Substitutions in a nanobody against a Chloroflexota protein

The target was the gamma-butyrobetaine hydroxylase-like N-terminal domain-containing protein from Chloroflexota.

Target sequence, possibly a single domain of the protein: MNLKELPQKITLNKKEQHLEIAWQDGHLSQYPFSLLRAACPCATCRGGHENMRSEPDPLVFDMTLADSPATQVEQVEMAGQYAITIHFQDGHHYGIYTWHFLRLLCPCPSCRSRVQGE

Starting nanobody, numbered sequentially rather than by an antibody scheme: QVKLEESGGGLVQAGGSLRLSCAASERISDNYAMAWFRQAPGAEREFVAVIAWIGEMIYYADSVKGRFTISRDNAKVTVYLQMNNLKREDTAVYFCAVLLSSRLTDDERSYDYWGQGTQVTVSS

Structure prediction before any mutation:
Amino acid sequence: MNLKELPQKITLNKKEQHLEIAWQDGHLSQYPFSLLRAACPCATCRGGHENMRSEPDPLVFDMTLADSPATQVEQVEMAGQYAITIHFQDGHHYGIYTWHFLRLLCPCPSCRSRVQGE
Amino acid sequence: QVKLEESGGGLVQAGGSLRLSCAASERISDNYAMAWFRQAPGAEREFVAVIAWIGEMIYYADSVKGRFTISRDNAKVTVYLQMNNLKREDTAVYFCAVLLSSRLTDDERSYDYWGQGTQVTVSS
Repeated sequence: MNLKELPQKITLNKKEQHLEIAWQDGHLSQYPFSLLRAACPCATCRGGHENMRSEPDPLVFDMTLADSPATQVEQVEMAGQYAITIHFQDGHHYGIYTWHFLRLLCPCPSCRSRVQGE
Repeated sequence: QVKLEESGGGLVQAGGSLRLSCAASERISDNYAMAWFRQAPGAEREFVAVIAWIGEMIYYADSVKGRFTISRDNAKVTVYLQMNNLKREDTAVYFCAVLLSSRLTDDERSYDYWGQGTQVTVSS
């Protein structure tokens, strides 16, 4: 079991527009809703099935999405025991965010250094 | 088929604390959410908090965040609401609800089973 990719607690905060994950290794990740939308792993958001990956596109950390229904989270639901789906107010809900994907998406400085391929 | 029973309501002074409990009549699969809603006199029922099983997924209404804590007993289908620093505007009937999916939603129409409610009254 890779504890750094196993969630212990997931907290949705609509007022501050972020999702928080406390991982079993003790790390705390905080994901702005705009980051979750920019990084959506579904085929449509990736530009086709041939562009799908199990890891986030590192360019998402440089994206700025305007505040809109597309970046507002309506609900969060388990997908099996290995992922969540995120339902945005514009009706988009097709991304499956695995724990592996989410761990790599953590925007904190040390995690971003790892993802940016150093 | 699932019956929910709330307990722990009552009269409390502003600034005080109260702990609500809600127990389901029988076991539910691991794939569920339990929530608290409340309804003040003359108002629409409003979301308070929800907890979904599997890694403790939690979501609070803005008005109670920091004052209320939702938790569950992992051995039984029982949810708790610890209410601290109570205010007069917290006066309401509090309802327990169950959704047969691990989903964090504040939409009352999503919930499958409802309790009868327990009165919480906050006095000055």

All structures and binding outcomes here were computed, and none was measured in an experiment.

The first candidate combined Gly55→Trp in the nanobody's CDR2 with Leu104→Phe in CDR3, and scored far below the starting design. Gly55 had made no lasting contact, whereas Leu104 had rested against the target's Leu12 and shared a backbone hydrogen bond with its Val76. The candidate had no reliable pose. Either aromatic ring may have been too bulky for its site.

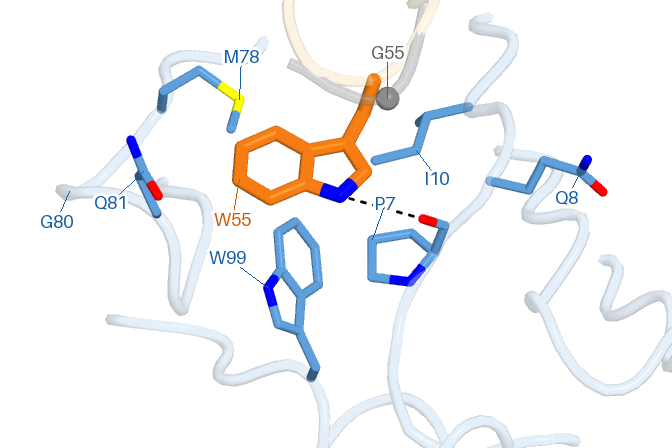
Gly55→Trp near the target's Pro7, Ile10 and Met78, with the old side chain in gray, the new one in orange and target residues in blue. Here and below, any dashes link polar atoms that lie close in one sampled model; only those that persist from model to model count as bonds in the text.

With Leu104→Asp and Asp106→Arg, both in CDR3, predicted affinity fell sharply. No dependable binding geometry emerged, but the old contacts suggested two problems. Aspartate put a charge where leucine had met the target's hydrophobic Leu12, and arginine replaced the salt-bridge partner of the target's Lys14 with a like charge.

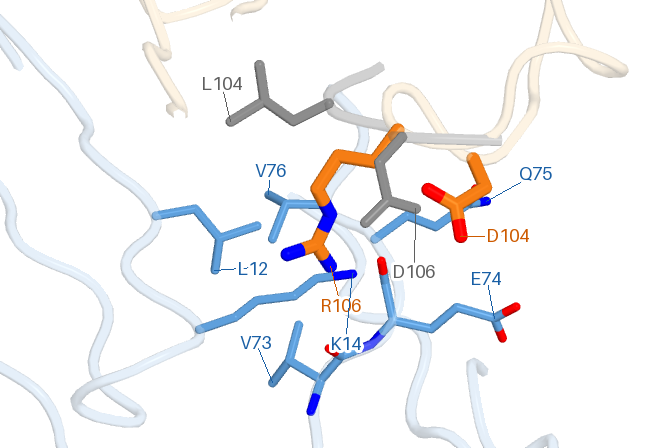
Leu104→Asp and Asp106→Arg laid onto the earlier pose, beside the target's Leu12, Lys14 and Val76.

Ile54→Leu in CDR2 left the modelled interaction essentially unchanged, and the starting design stayed in place. Neither isomer touched the target consistently, so rearranging the branching probably had little to affect.

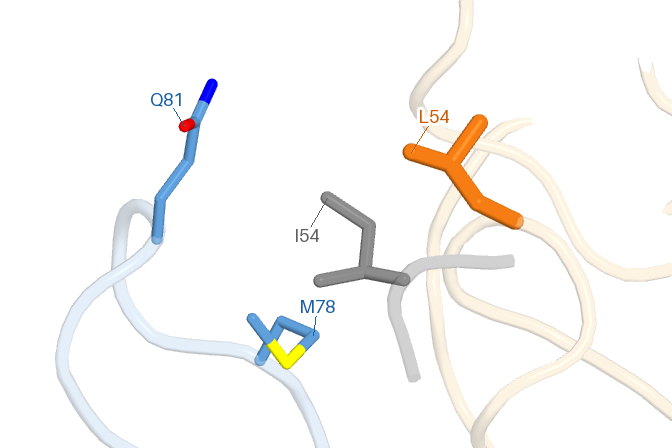
Ile54→Leu near the target's Met78 and Gln81.

The CDR3 pair Ser101→Gly and Ser102→Thr was predicted to destabilize the complex severely. Ser101 had hydrogen-bonded to the target's Glu77, while Ser102 had lain against its Met78 and bonded to it through the backbone. The new pose was uncertain. Glycine removed a hydrogen-bonding hydroxyl and threonine may have crowded the backbone pairing, but their effects could not be separated.

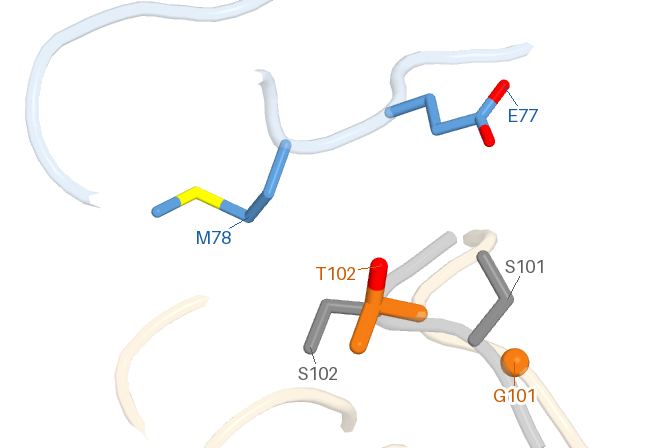
Ser101→Gly and Ser102→Thr beside the target's Glu77 and Met78.

A candidate carrying Ile54→Val and Leu104→Met scored far below the starting design and could not be placed with confidence. Ile54 had no steady contact to lose, which made the replacement of Leu104 the likelier cause. Methionine is also hydrophobic, but its flexible, unbranched chain may have fitted the target's Leu12 less well.

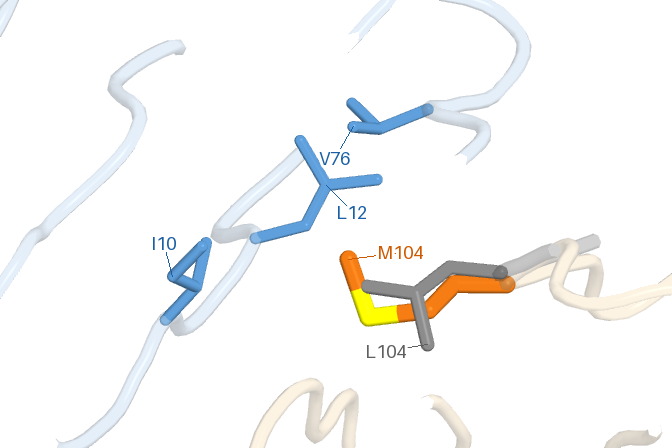
Leu104→Met beside the target's Ile10, Leu12 and Val76.

The modelled interaction became much weaker with Ser102→Thr and Asp106→Val, and no trustworthy pose was found. Valine could not keep aspartate's salt bridge to the target's Lys14, and threonine again added a branch next to the backbone bond with its Met78. Either might have been responsible.

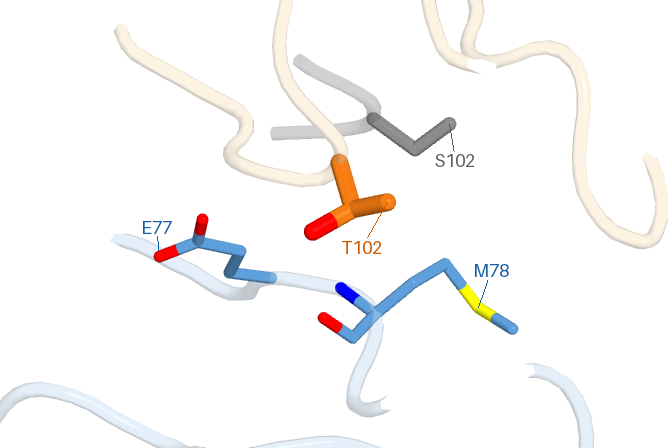
Ser102→Thr laid onto the earlier pose, beside the target's Glu77 and Met78.

Gly55→Ile raised predicted affinity greatly, and this candidate became the best design so far. Where glycine had offered no side chain, isoleucine nestled against the target's Pro7, Ile10 and Met78. Covering that hydrophobic patch plausibly outweighed the loss of a contact between the nanobody's Met57 and the target's Val76. In this design, the neighbouring Ile54 also reached the target's Met78 and Gln81.

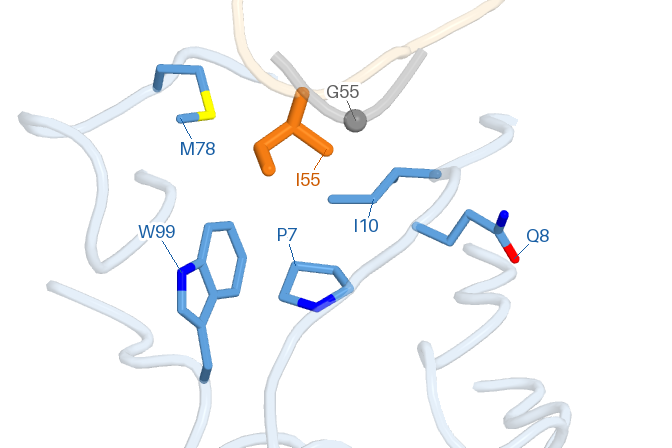
Gly55→Ile among the target's Pro7, Ile10 and Met78.

Arg103→Pro in CDR3, made on the Ile55 design, scored far below it and gave no convincing pose. Arginine had stretched along the target's Gln75 and Glu77. Proline lacks that reach and charge, and its ring may also have distorted the backbone between Ser102 and Leu104, both of which had been hydrogen-bonded to a target strand.

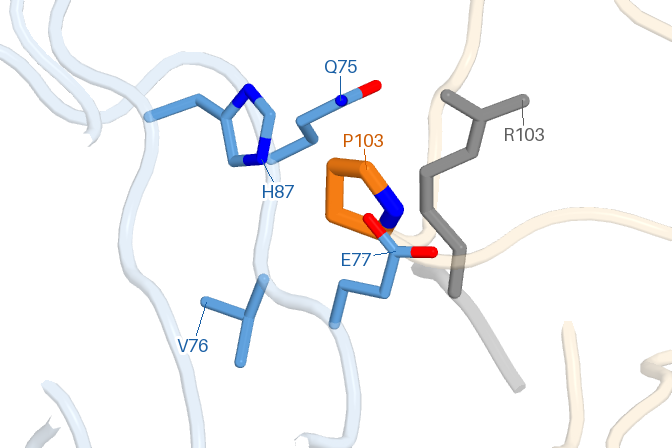
Arg103→Pro laid onto the earlier pose, near the target's Gln75, Val76 and Glu77.

Together, Ile54→Leu and Ile55→Val were predicted to stabilize the complex, and both were carried forward. Leu54 kept the contacts with the target's Met78 and Gln81, and the smaller Val55 still met its Pro7, Ile10 and Met78. Elsewhere, the nanobody's framework residue Lys65 came against the target's Asn13, and Arg103 gained a hydrogen bond to the target's Gln75. The pair may have let the nanobody settle a little differently, though neither substitution could be credited alone.

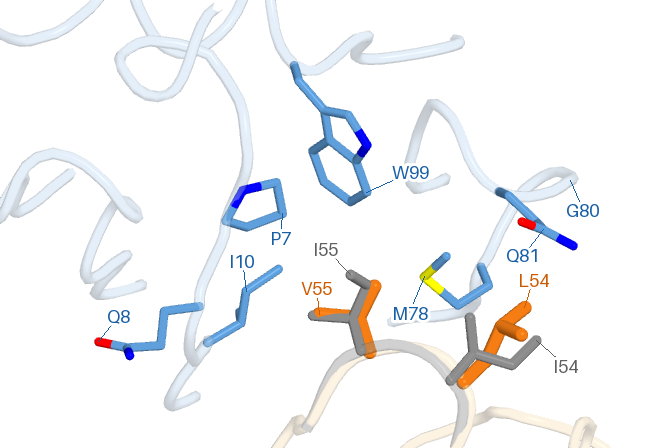
Ile54→Leu and Ile55→Val beside the target's Pro7, Ile10, Met78 and Gln81.

Next came Ser102→Thr with Arg103→Phe, and predicted affinity dropped far below that of the best design so far. The pose was unreliable. Phenylalanine could neither reproduce arginine's hydrogen bond to the target's Gln75 nor complement its acidic Glu77. Thr102 had appeared only in poorly scoring candidates, but always with another substitution, so its own cost remained unknown.

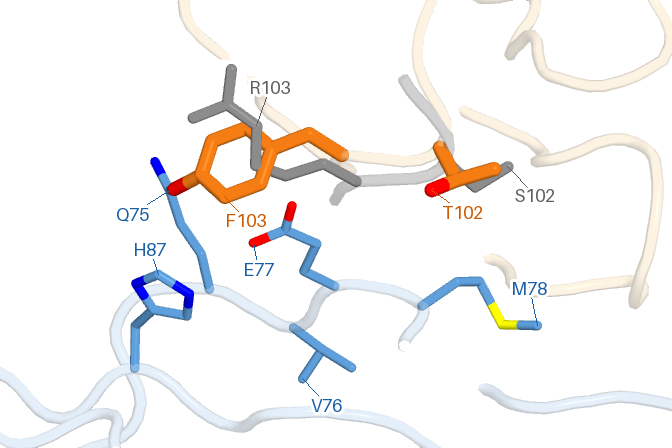
Ser102→Thr and Arg103→Phe near the target's Gln75, Glu77 and Met78.

Leu54→His and Glu56→Gln in CDR2 weakened the modelled interaction. Histidine gained a hydrogen bond to the target's Gln81 but gave up leucine's contact with its Met78, and Arg103 lost its bond to the target's Gln75. Gln56 retained glutamate's contact with the target's Lys9 and backbone bond to its Ile10, but carried no charge to attract the lysine. The new polar bond apparently did not repay these losses.

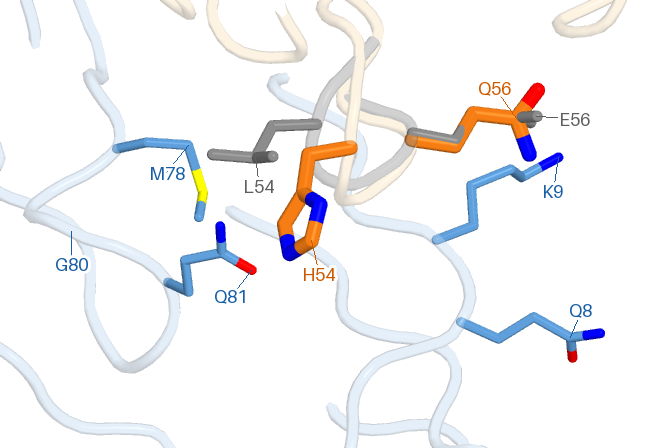
Leu54→His and Glu56→Gln near the target's Lys9, Met78 and Gln81.

Leu104→Arg on its own was predicted to destabilize the complex greatly, leaving no well-defined pose. A long, positive side chain was probably a poor replacement for leucine against the target's Leu12, with its Lys14 also nearby. Here the loss could be assigned to position 104 alone.

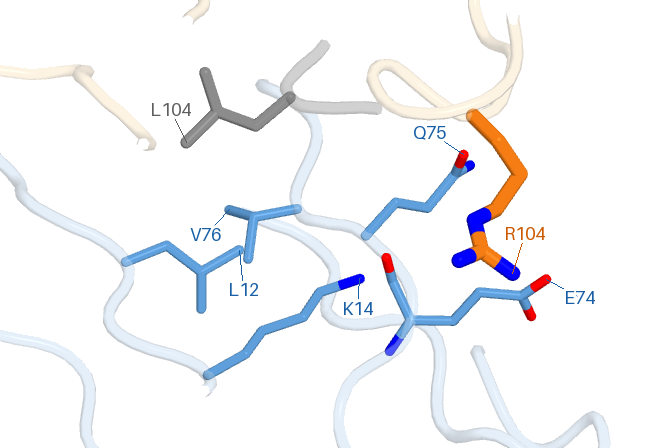
Leu104→Arg laid onto the earlier pose, near the target's Leu12, Lys14 and Val76.

The combination of Glu56→Gly and Leu104→Met scored far below the best design so far, with no credible placement on the target. Glycine removed the side chain that had lain along the target's Lys9, and its flexibility may have loosened the backbone bond to Ile10. Methionine again replaced the leucine facing the target's Leu12, so the cause was ambiguous.

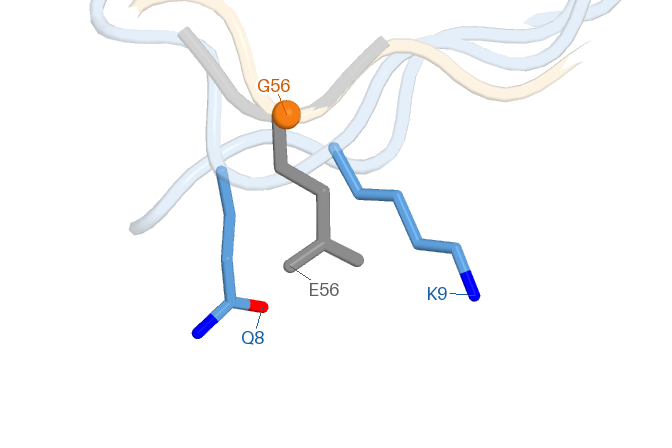
Glu56→Gly laid onto the earlier pose, beside the target's Gln8 and Lys9.

After Leu54→Met, predicted affinity stayed about level, and leucine was retained. Methionine touched the same target residues, Met78 and Gln81, suggesting that this site accepted more than one hydrophobic shape.

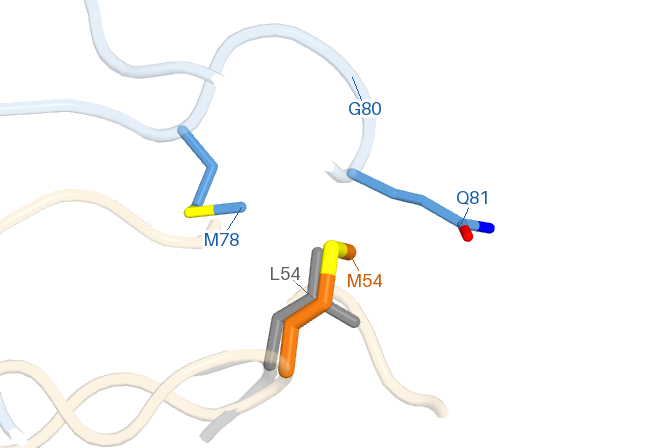
Leu54→Met beside the target's Met78 and Gln81.

Thr105→Val in CDR3 made the modelled interaction much weaker, and the pose became uncertain. Threonine had only grazed the target's Gln75, so the contacts did not explain such a large effect. Since valine is nearly the same shape, the missing hydroxyl may have mattered to the loop's conformation.

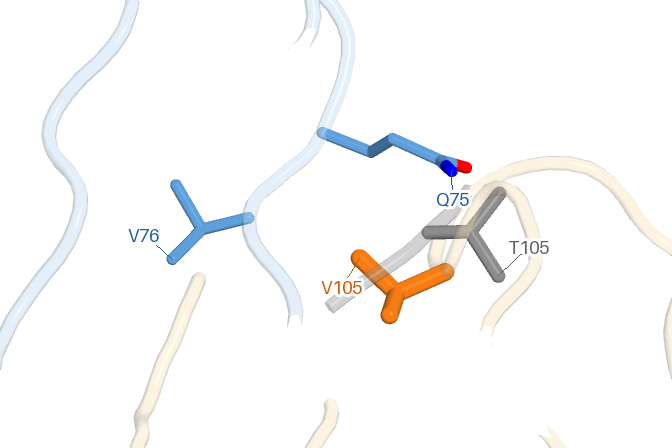
Thr105→Val laid onto the earlier pose, near the target's Gln75 and Val76.

A candidate with Ala33→Ser in CDR1 and Ser101→Arg in CDR3 scored above the best design so far, and both substitutions were kept. Position 33 made no steady target contact before or after. Arg101 replaced serine's hydrogen bond to the target's Glu77 with a salt bridge, and Arg103 also formed one with Glu77 while losing its hydrogen bond to Gln75. Charge pairing was the likeliest explanation, although an indirect contribution from Ser33 could not be excluded.

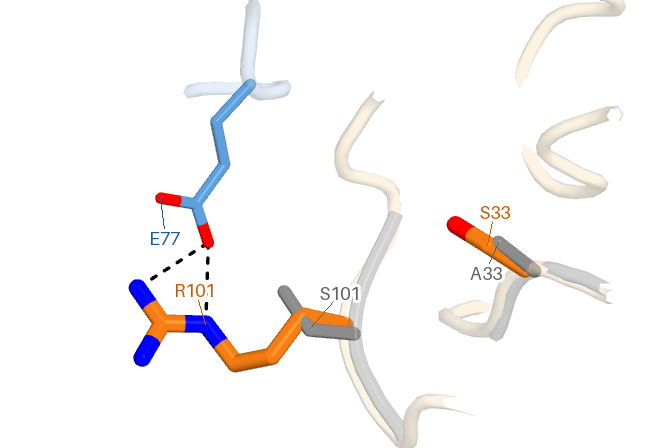
Ala33→Ser and Ser101→Arg, shown with the target's Glu77.

That candidate was the best overall. It differed from the start by Ala33→Ser, Ile54→Leu, Gly55→Val and Ser101→Arg, had a confidently modelled interface and scored far above the starting design.

Final sequence: QVKLEESGGGLVQAGGSLRLSCAASERISDNYSMAWFRQAPGAEREFVAVIAWLVEMIYYADSVKGRFTISRDNAKVTVYLQMNNLKREDTAVYFCAVLLRSRLTDDERSYDYWGQGTQVTVSS

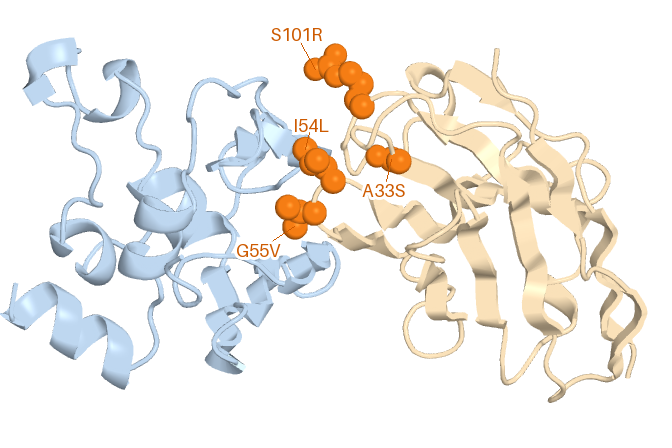
The final complex, with the target in pale blue, the nanobody in pale orange and side chains that differ from the start as orange spheres.

For this target, the predictions favored a binder that paired its backbone with two strands: nanobody positions 56 and 58 with the target's Ile10 and Leu12, and positions 102 and 104 with its Met78 and Val76. They favored valine or isoleucine at nanobody position 55, covering the target's Pro7, Ile10 and Met78, and a hydrophobic residue such as leucine or methionine at 54. Met57 and Tyr59 added further packing, though they were never varied. Leucine at 104, against the target's Leu12, was present in every candidate that scored well.

Around that core, the favored design matched charges, with nanobody Arg101 and Arg103 facing the target's Glu77, Glu56 facing its Lys9 and Asp106 facing its Lys14. The clearest substitutions to avoid were proline at 103, arginine at 104 and valine at 105, each sharply unfavorable in the predictions on its own. Other replacements of Leu104, tryptophan at 55, threonine at 102 and the removal of either acidic side chain also looked risky, but were tested only in combination.